Designing a minibinder against a lipocalin-like protein from Puia

A tyrosine on a strand of the target, met by side chains from several binder helices, is the landmark of this site. The target is a lipocalin-like domain-containing protein from Puia, possibly a single domain of it, and the binder is a helical protein of 69 residues. Every structure here is computed, and every verdict on binding is drawn from those models without any measurement.

Target sequence: MLVICIAISCSKNNGNGNNNNNADSALIKTNLIVLSAWKYDTSGLDTNNSFTITQGGDTTVVPPCERDDSWTFASNNTGTVNTGTKHCTVGEAQTSSFTWSLSTDTKTLKASFNPVLQSGVTILKLDSTHFWVYRDSTYLGVNYRYIVELKH

Starting binder: GPLNARQRRIARRIAMKYPGYTAERAERLIDKYNRLVGSPDTAAAMREHLKMSPADQFLAIYFAIMFDN

Folding the sequences together gives this model.
Amino acid sequence: MLVICIAISCSKNNGNGNNNNNADSALIKTNLIVLSAWKYDTSGLDTNNSFTITQGGDTTVVPPCERDDSWTFASNNTGTVNTGTKHCTVGEAQTSSFTWSLSTDTKTLKASFNPVLQSGVTILKLDSTHFWVYRDSTYLGVNYRYIVELKH
Amino acid sequence: GPLNARQRRIARRIAMKYPGYTAERAERLIDKYNRLVGSPDTAAAMREHLKMSPADQFLAIYFAIMFDN
């Protein structure tokens, strides 16, 4: 019987609630977000409301020069993007800074380093190893969901 | 019409990231996206969207996610 399974189960219940104690939720989520650097895992479209990526994997594959990017969030609402060991262009900065925030109900994340994040995204999954977000948009009368999955 | 600075930056990123796209092709696609979303006739705009290549269709949807306020 593994103690890890019990701990994981308890953490998930505490991390996803929208409750009347928003300050406690903000602290828990902030601690998870700032714990360590996040790396891109995958992204794409959910076209059937399953909250899973159903399309766009091939067209969203990041070139090897961008796969080593990492995002470090700090509790003072700043952060750093590190481009890793490879660069796609000459003169690309090794690091750059960004700002971020959680909404009052802690369900929405904004960050300045990405156009989608600047508009705001909803947290789909946040735990010690997953940081998954999405944003819906209506385009020509049809709703689409774009999902981004970060890991560490 | 002319793209703003943000849209031109996005076009350059597409050209770097997506095989088969030049900055000029990406700019033309953003122009087309702007025309489609600005159309008062949504059904006609959707018919035009569906005539585009699968790659162009995906990127247009991605523009909606990025540019939507």

Each mutant makes one replacement in the baseline, the best binder so far.

1. What happens on changing methionine 46 to histidine? In binder helix 3, Met46 rests against the target's Leu140 and Val142. Result: The replacement is predicted to be harmless, with no advantage, so the baseline stays. Histidine keeps both contacts and adds a hydrogen bond to target Tyr144. Elsewhere, binder Lys17 and Tyr18 gain contacts while Ala60 and Ile65 lose some, so gains and losses may cancel.

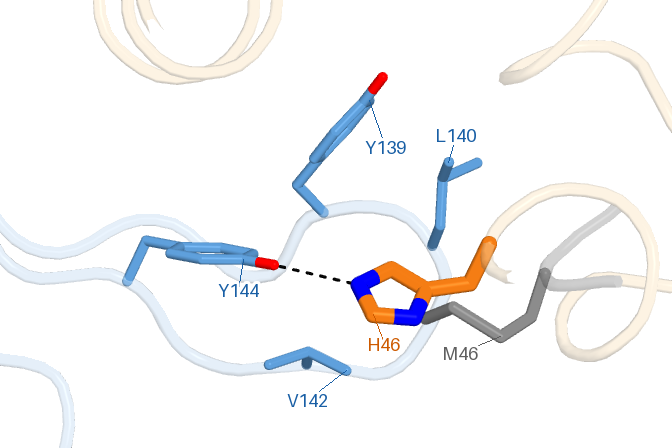
Methionine 46 to histidine, with the old side chain gray, the new one orange, and target Tyr139, Leu140, Val142 and Tyr144 blue. Here and below, any dashes link polar atoms that lie close in one sampled model; the description keeps to bonds found in a majority of the models.

2. What about alanine 64 to threonine? Ala64, in helix 4, lies against target Tyr139 and makes a backbone hydrogen bond to target Ser137. Result: Predicted binding is about the same, and alanine is kept. Threonine only grazes target Ser137, Thr138 and Tyr139, and the backbone bonds at binder positions 64 and 65 disappear. New contacts from binder Lys17 and Tyr18 may compensate.

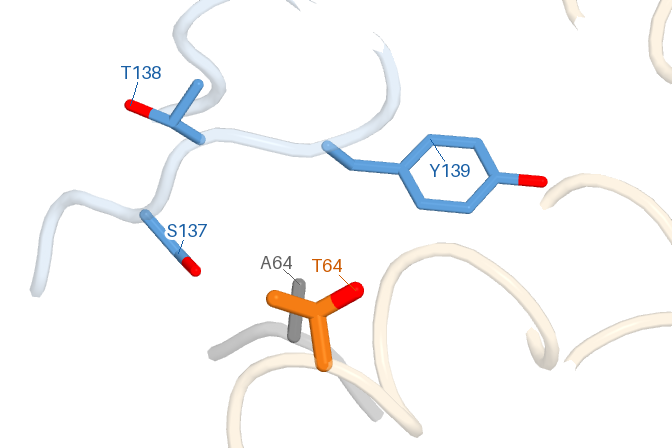
Alanine 64 to threonine, beside target Ser137, Thr138 and Tyr139.

3. How does isoleucine 14 to aspartate fare? Ile14 sits in helix 1 and has no lasting contact with the target. Result: This replacement is predicted to strengthen binding, and the mutant becomes the baseline. Asp14 merely brushes target Pro115, but binder Tyr18 now meets target Pro63 and binder Leu36 meets target Leu140, while binder Ala60 leaves target Tyr139. The benefit is probably indirect, perhaps through a shift in how helix 1 sits.

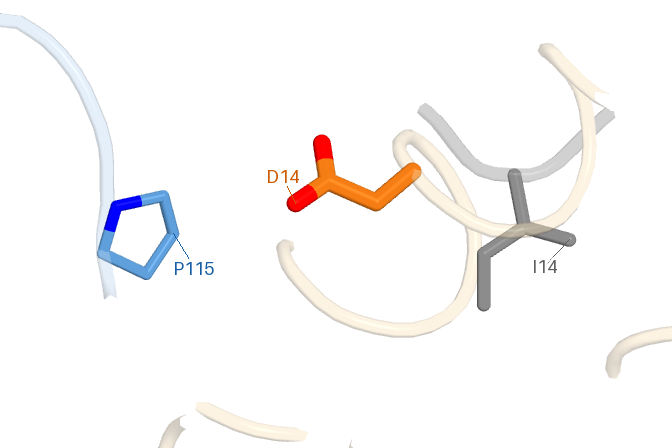
Isoleucine 14 to aspartate near target Pro115, with the old binder laid onto the new pose.

4. What follows from isoleucine 65 to glutamine? From helix 4, Ile65 nestles among target Val116, Arg135, Asp136, Ser137 and Tyr146, with a backbone hydrogen bond to Arg135. Result: The change is predicted to weaken binding greatly and is dropped. Glutamine hydrogen-bonds to target Ser137 and the backbone of Arg135 and Tyr144, but packs only against Ser137 and Tyr146. Binder Ala64 also loses its bond to target Ser137. The new polar bonds apparently cannot repay the lost hydrophobic packing and the cost of taking an amide out of water.

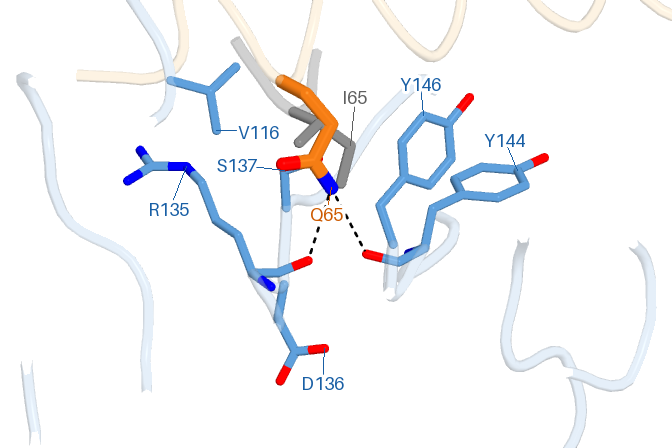
Isoleucine 65 to glutamine, among target Val116, Arg135, Asp136, Ser137, Tyr144 and Tyr146.

5. What does aspartate 68 to tryptophan do? Asp68, in the binder's tail, touches and hydrogen-bonds to target Ser137 and makes a backbone bond to target Arg135. Result: It is predicted to be harmless, and the baseline is unchanged. Tryptophan lies against both residues without those bonds, so its broad ring may make up in packing what it gives up in hydrogen bonding.

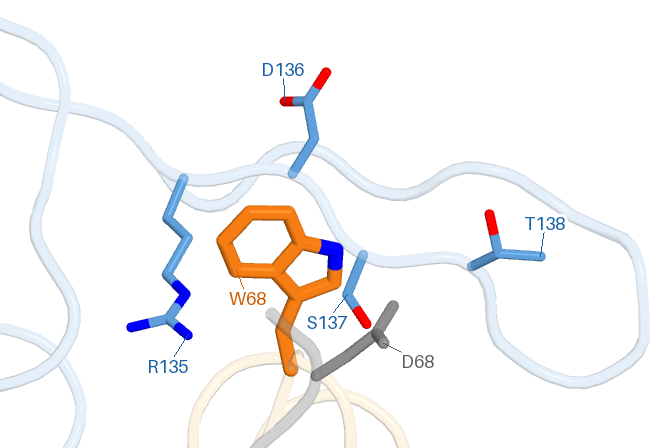
Aspartate 68 to tryptophan, beside target Arg135, Asp136, Ser137 and Thr138.

6. How does the binder respond to isoleucine 65 to tyrosine? Ile65 occupies the space bounded by target Val116, Tyr146 and Arg135 through Ser137. Result: Tyrosine is predicted to be harmful, so isoleucine stays. The new residue reaches along target Arg135 through Ser137 and Tyr144 through Tyr146, hydrogen-bonding to the target backbone, but misses Val116. Binder Ile10, Leu36 and Ile61 lose their contacts with target Pro115, Leu140 and Leu45, respectively. The larger ring may gain its local contacts by pushing the rest of the binder out of place.

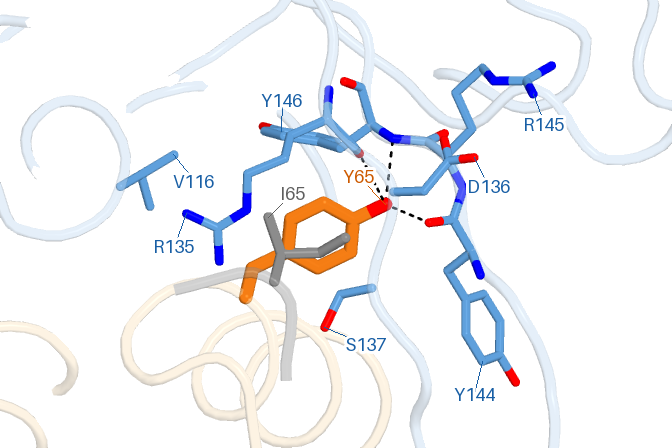
Isoleucine 65 to tyrosine, among target Val116, Arg135 through Ser137, and Tyr144 through Tyr146.

7. What comes of proline 54 to glutamine? Pro54, in helix 4, makes no consistent contact with the target. Result: The replacement is predicted to be neutral and is not carried forward. Glutamine also stays clear of the target, which likely explains the indifference, although binder Met66 picks up a contact with target Val116.

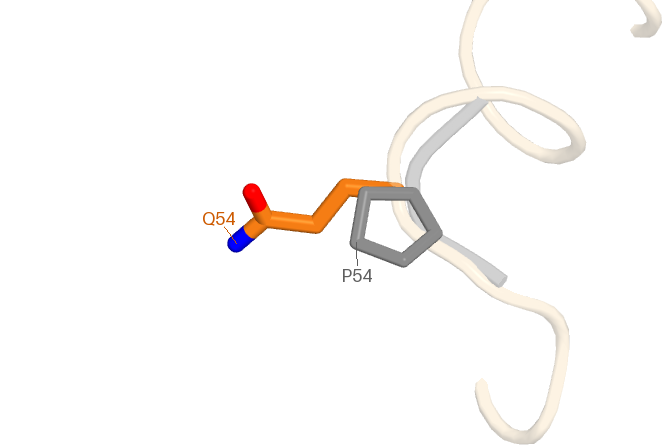
Proline 54 to glutamine, with no target residue close enough to be drawn.

8. What is the effect of lysine 17 to leucine? In the baseline, Lys17 of helix 1 leans on target Pro63 and forms a salt bridge with target Glu66. Result: Leucine is predicted to weaken binding and is set aside. It cannot form the salt bridge and only skims target Val61. Next door, binder Tyr18 loses its contact with target Pro63 and its hydrogen bond to the backbone of target Val61. The charge and reach of lysine probably help hold this edge of the interface together.

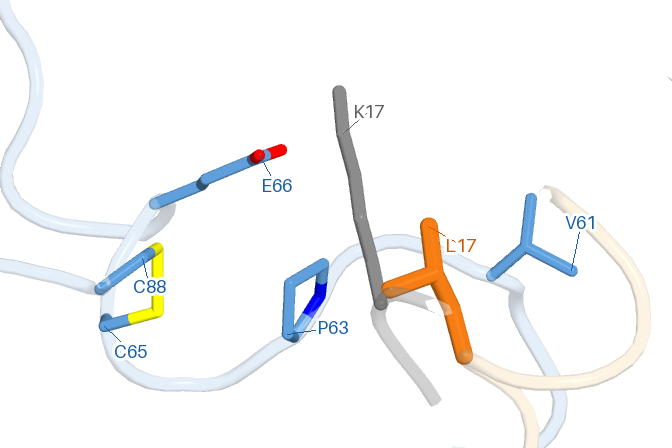
Lysine 17 to leucine, with target Val61, Pro63, Cys65, Glu66 and Cys88.

9. What happens with tyrosine 62 to lysine? Tyr62, in helix 4, contacts target Val116 and Tyr146. Result: The replacement is predicted to be helpful and joins Asp14 in the baseline. Lysine touches only target Tyr146, but binder Phe58 now reaches that ring too, and binder Lys17 packs against target Glu66. A slender, flexible chain may let its neighbours settle closer while keeping its own charged tip in water.

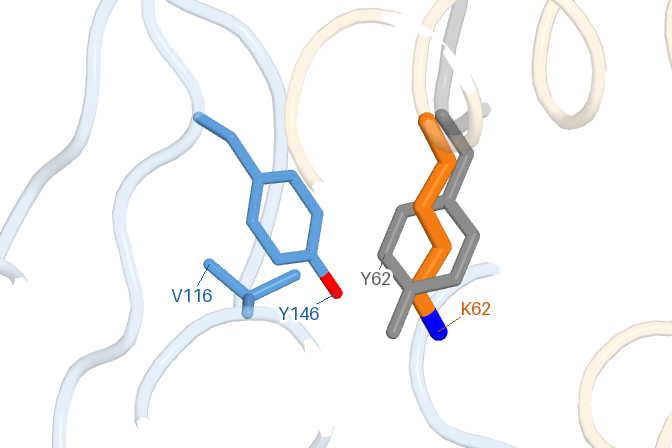
Tyrosine 62 to lysine, beside target Val116 and Tyr146.

10. How does methionine 46 to arginine fare? Met46 still rests on target Leu140 and Val142. Result: No real change in binding is predicted, and methionine remains. Arginine keeps only the Val142 contact, while binder Ala60 returns to target Tyr139. The position seems exposed enough to accept a charge.

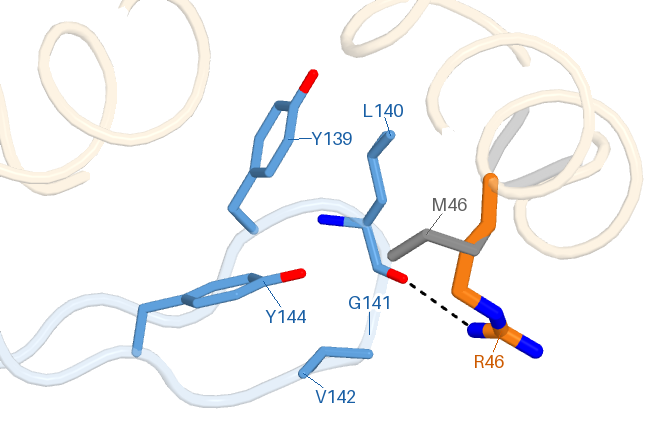
Methionine 46 to arginine, near target Tyr139 through Val142 and Tyr144.

11. What about leucine 36 to lysine? Leu36, in helix 2, lies against target Leu140. Result: This replacement is predicted to be very harmful and is discarded. The mutant cannot be placed reliably on the target, so its contacts are unknown. A charge may disrupt the hydrophobic cluster around target Leu140 or disturb the binder's own helices, but both ideas are conjecture.

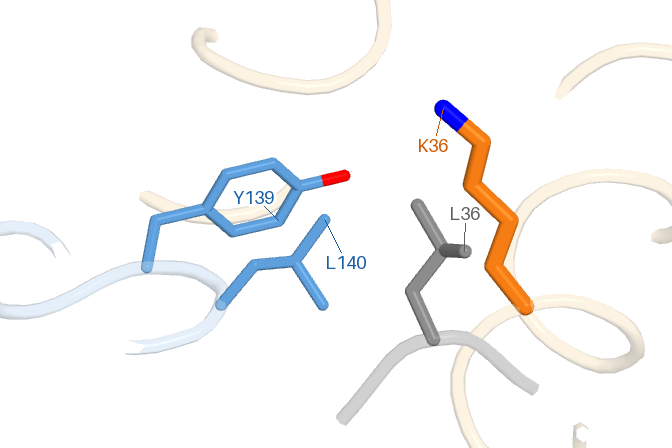
Leucine 36 to lysine, with target Tyr139 and Leu140.

12. What does methionine 46 to leucine do? Met46 offers a flexible, nonpolar chain to target Leu140 and Val142. Result: Leucine is predicted to be harmless but no better, leaving the baseline as it is. It touches the same pair and alters no other contact, as might be expected of a hydrophobic residue of similar size.

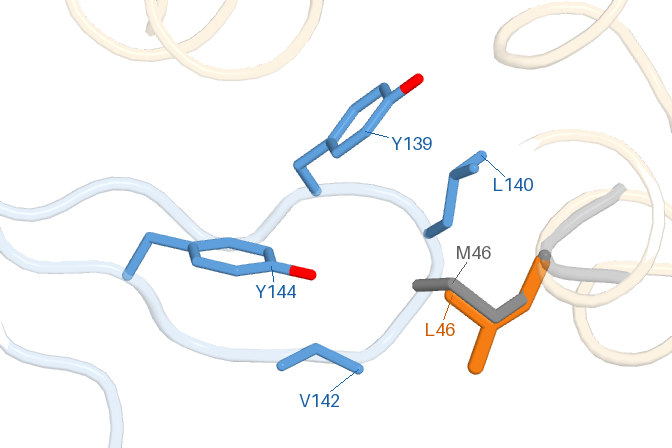
Methionine 46 to leucine, near target Tyr139, Leu140, Val142 and Tyr144.

13. How does aspartate 68 to tryptophan fare now that the binder carries Lys62? Here Asp68 hydrogen-bonds to target Ser137 and, through its backbone, to target Arg135. Result: Again the predicted effect is neutral, and aspartate stays. Tryptophan this time makes just a backbone bond to target Ser137, suggesting that the tail's exact contacts matter little.

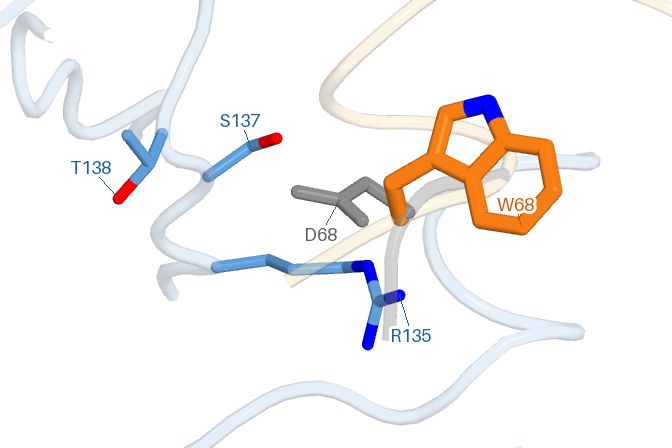
Aspartate 68 to tryptophan, beside target Arg135, Ser137 and Thr138.

14. What follows from methionine 46 to tryptophan? The target partners of Met46 remain Leu140 and Val142. Result: Binding is predicted to weaken, so the mutant is dropped. Tryptophan keeps both partners and adds target Tyr139, which binder Ala60 also regains. These contacts do not explain the setback. Since histidine, arginine and leucine are tolerated, the rigid double ring may simply be too bulky.

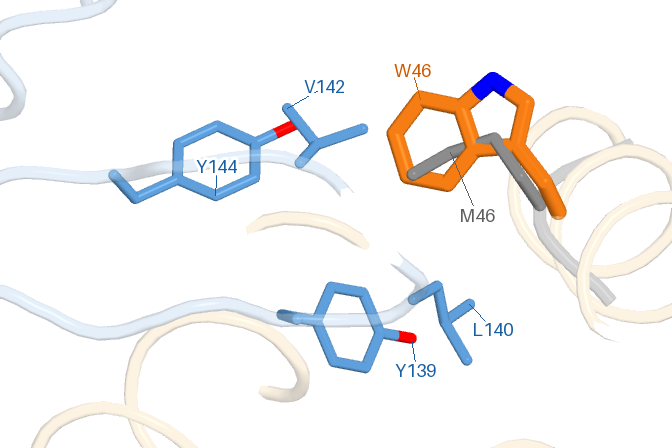
Methionine 46 to tryptophan, near target Tyr139, Leu140, Val142 and Tyr144.

15. What is the effect of aspartate 68 to asparagine? Asp68 links the tail to target Arg135 and Ser137 by hydrogen bonds. Result: The replacement is predicted to be harmless, and the baseline holds. Asparagine keeps the backbone bond to target Arg135 and trades Ser137 for the backbone of Thr138. As with tryptophan, the negative charge appears dispensable.

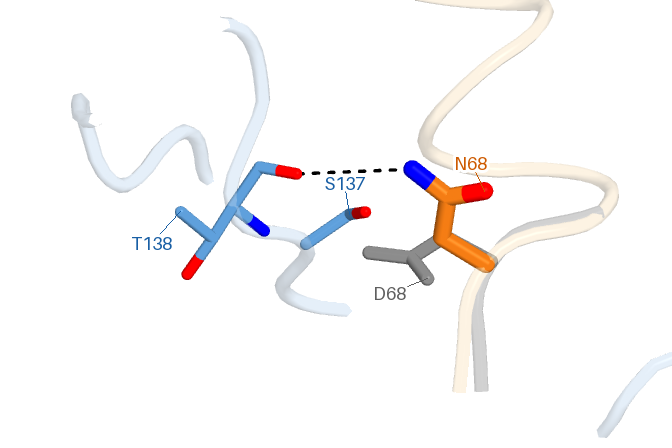
Aspartate 68 to asparagine, beside target Ser137 and Thr138.

16. What comes of lysine 62 to isoleucine? Lys62 lies against target Tyr146. Result: Isoleucine is predicted to be harmful, and lysine is retained. The Tyr146 contact survives, but the packing that arrives with lysine is lost, both binder Phe58 on target Tyr146 and binder Lys17 on target Glu66. With tyrosine and isoleucine each behind lysine, this position seems to favor flexibility or positive charge over hydrophobic bulk.

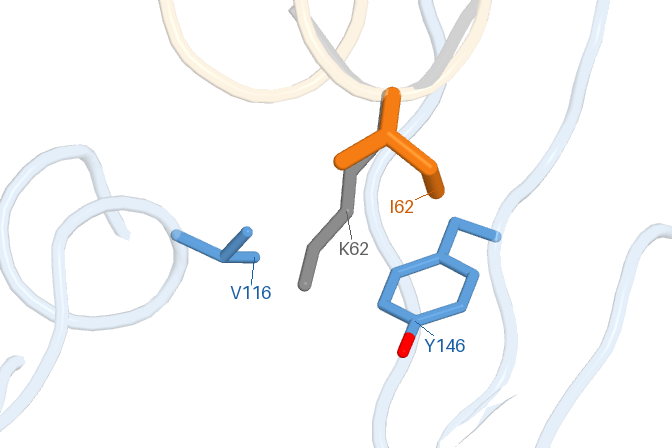
Lysine 62 to isoleucine, beside target Val116 and Tyr146.

17. How does the binder respond to aspartate 14 to proline? Asp14 makes only glancing contact with target Pro115. Result: Proline is predicted to weaken binding severely and is not kept. It has no stable target contact, and binder Lys17 loses target Cys65, binder Tyr18 its bond to target Val61, and binder Ile65 its contact with target Tyr144. Lacking a backbone amide hydrogen, proline probably distorts helix 1 and displaces the residues that follow.

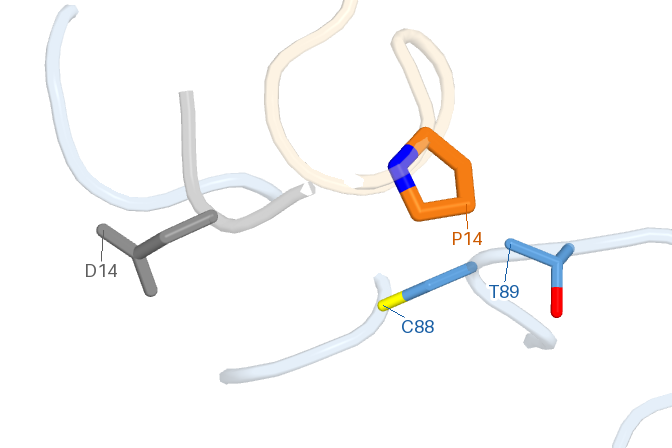
Aspartate 14 to proline near target Cys88 and Thr89, with the old binder laid onto the new pose.

18. What happens on changing aspartate 14 to glutamate? The short Asp14 side chain scarcely reaches target Pro115. Result: Predicted binding is essentially unchanged, so aspartate stays. Glutamate packs against target Pro115 but brings its charge near the likewise negative target Glu66, and these effects may offset each other. Either acid seems to suit the position.

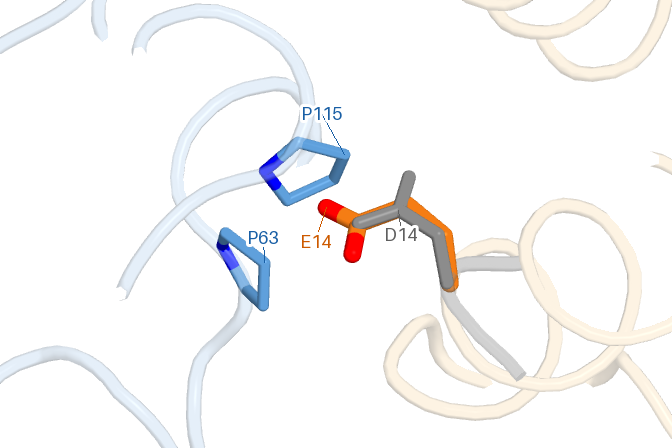
Aspartate 14 to glutamate, near target Pro63 and Pro115.

The best design carries two replacements, isoleucine 14 to aspartate and tyrosine 62 to lysine. It is predicted to bind far better than the starting binder, and its interface is modelled with confidence.

Final binder: GPLNARQRRIARRDAMKYPGYTAERAERLIDKYNRLVGSPDTAAAMREHLKMSPADQFLAIKFAIMFDN

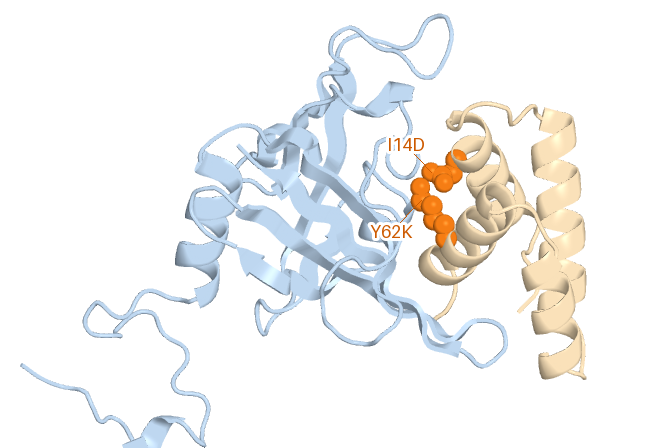
The whole final complex, with the target pale blue, the binder pale orange, and the side chains that differ from the start as orange spheres.

The predictions favor a binder that surrounds target Tyr139 and Leu140 with mostly nonpolar side chains. Binder Tyr33, Val37, Ile61 and Ala64 meet the tyrosine, while Leu36, Thr42, Ala45 and Met46 meet the leucine. Binder His49 touches both and hydrogen-bonds to the tyrosine. Of this group, only positions 36, 46 and 64 are tested by replacement. Along the target's strands, the models prefer a compact hydrophobic isoleucine at binder position 65, with lysine at 62 beside target Tyr146. At the edge formed by target Val61, Pro63 and Glu66, they favor a salt-bridging lysine at binder position 17, next to Tyr18, and an acid at 14.

Binder positions 46, 54, 64 and 68 allow some latitude, though no replacement tried there brings a predicted gain. The predictions argue most strongly against glutamine at 65, lysine at 36 and proline at 14, and also against tyrosine at 65, tryptophan at 46, leucine at 17 and isoleucine at 62. They favor side chains that keep the whole interface seated over those that merely add contacts of their own.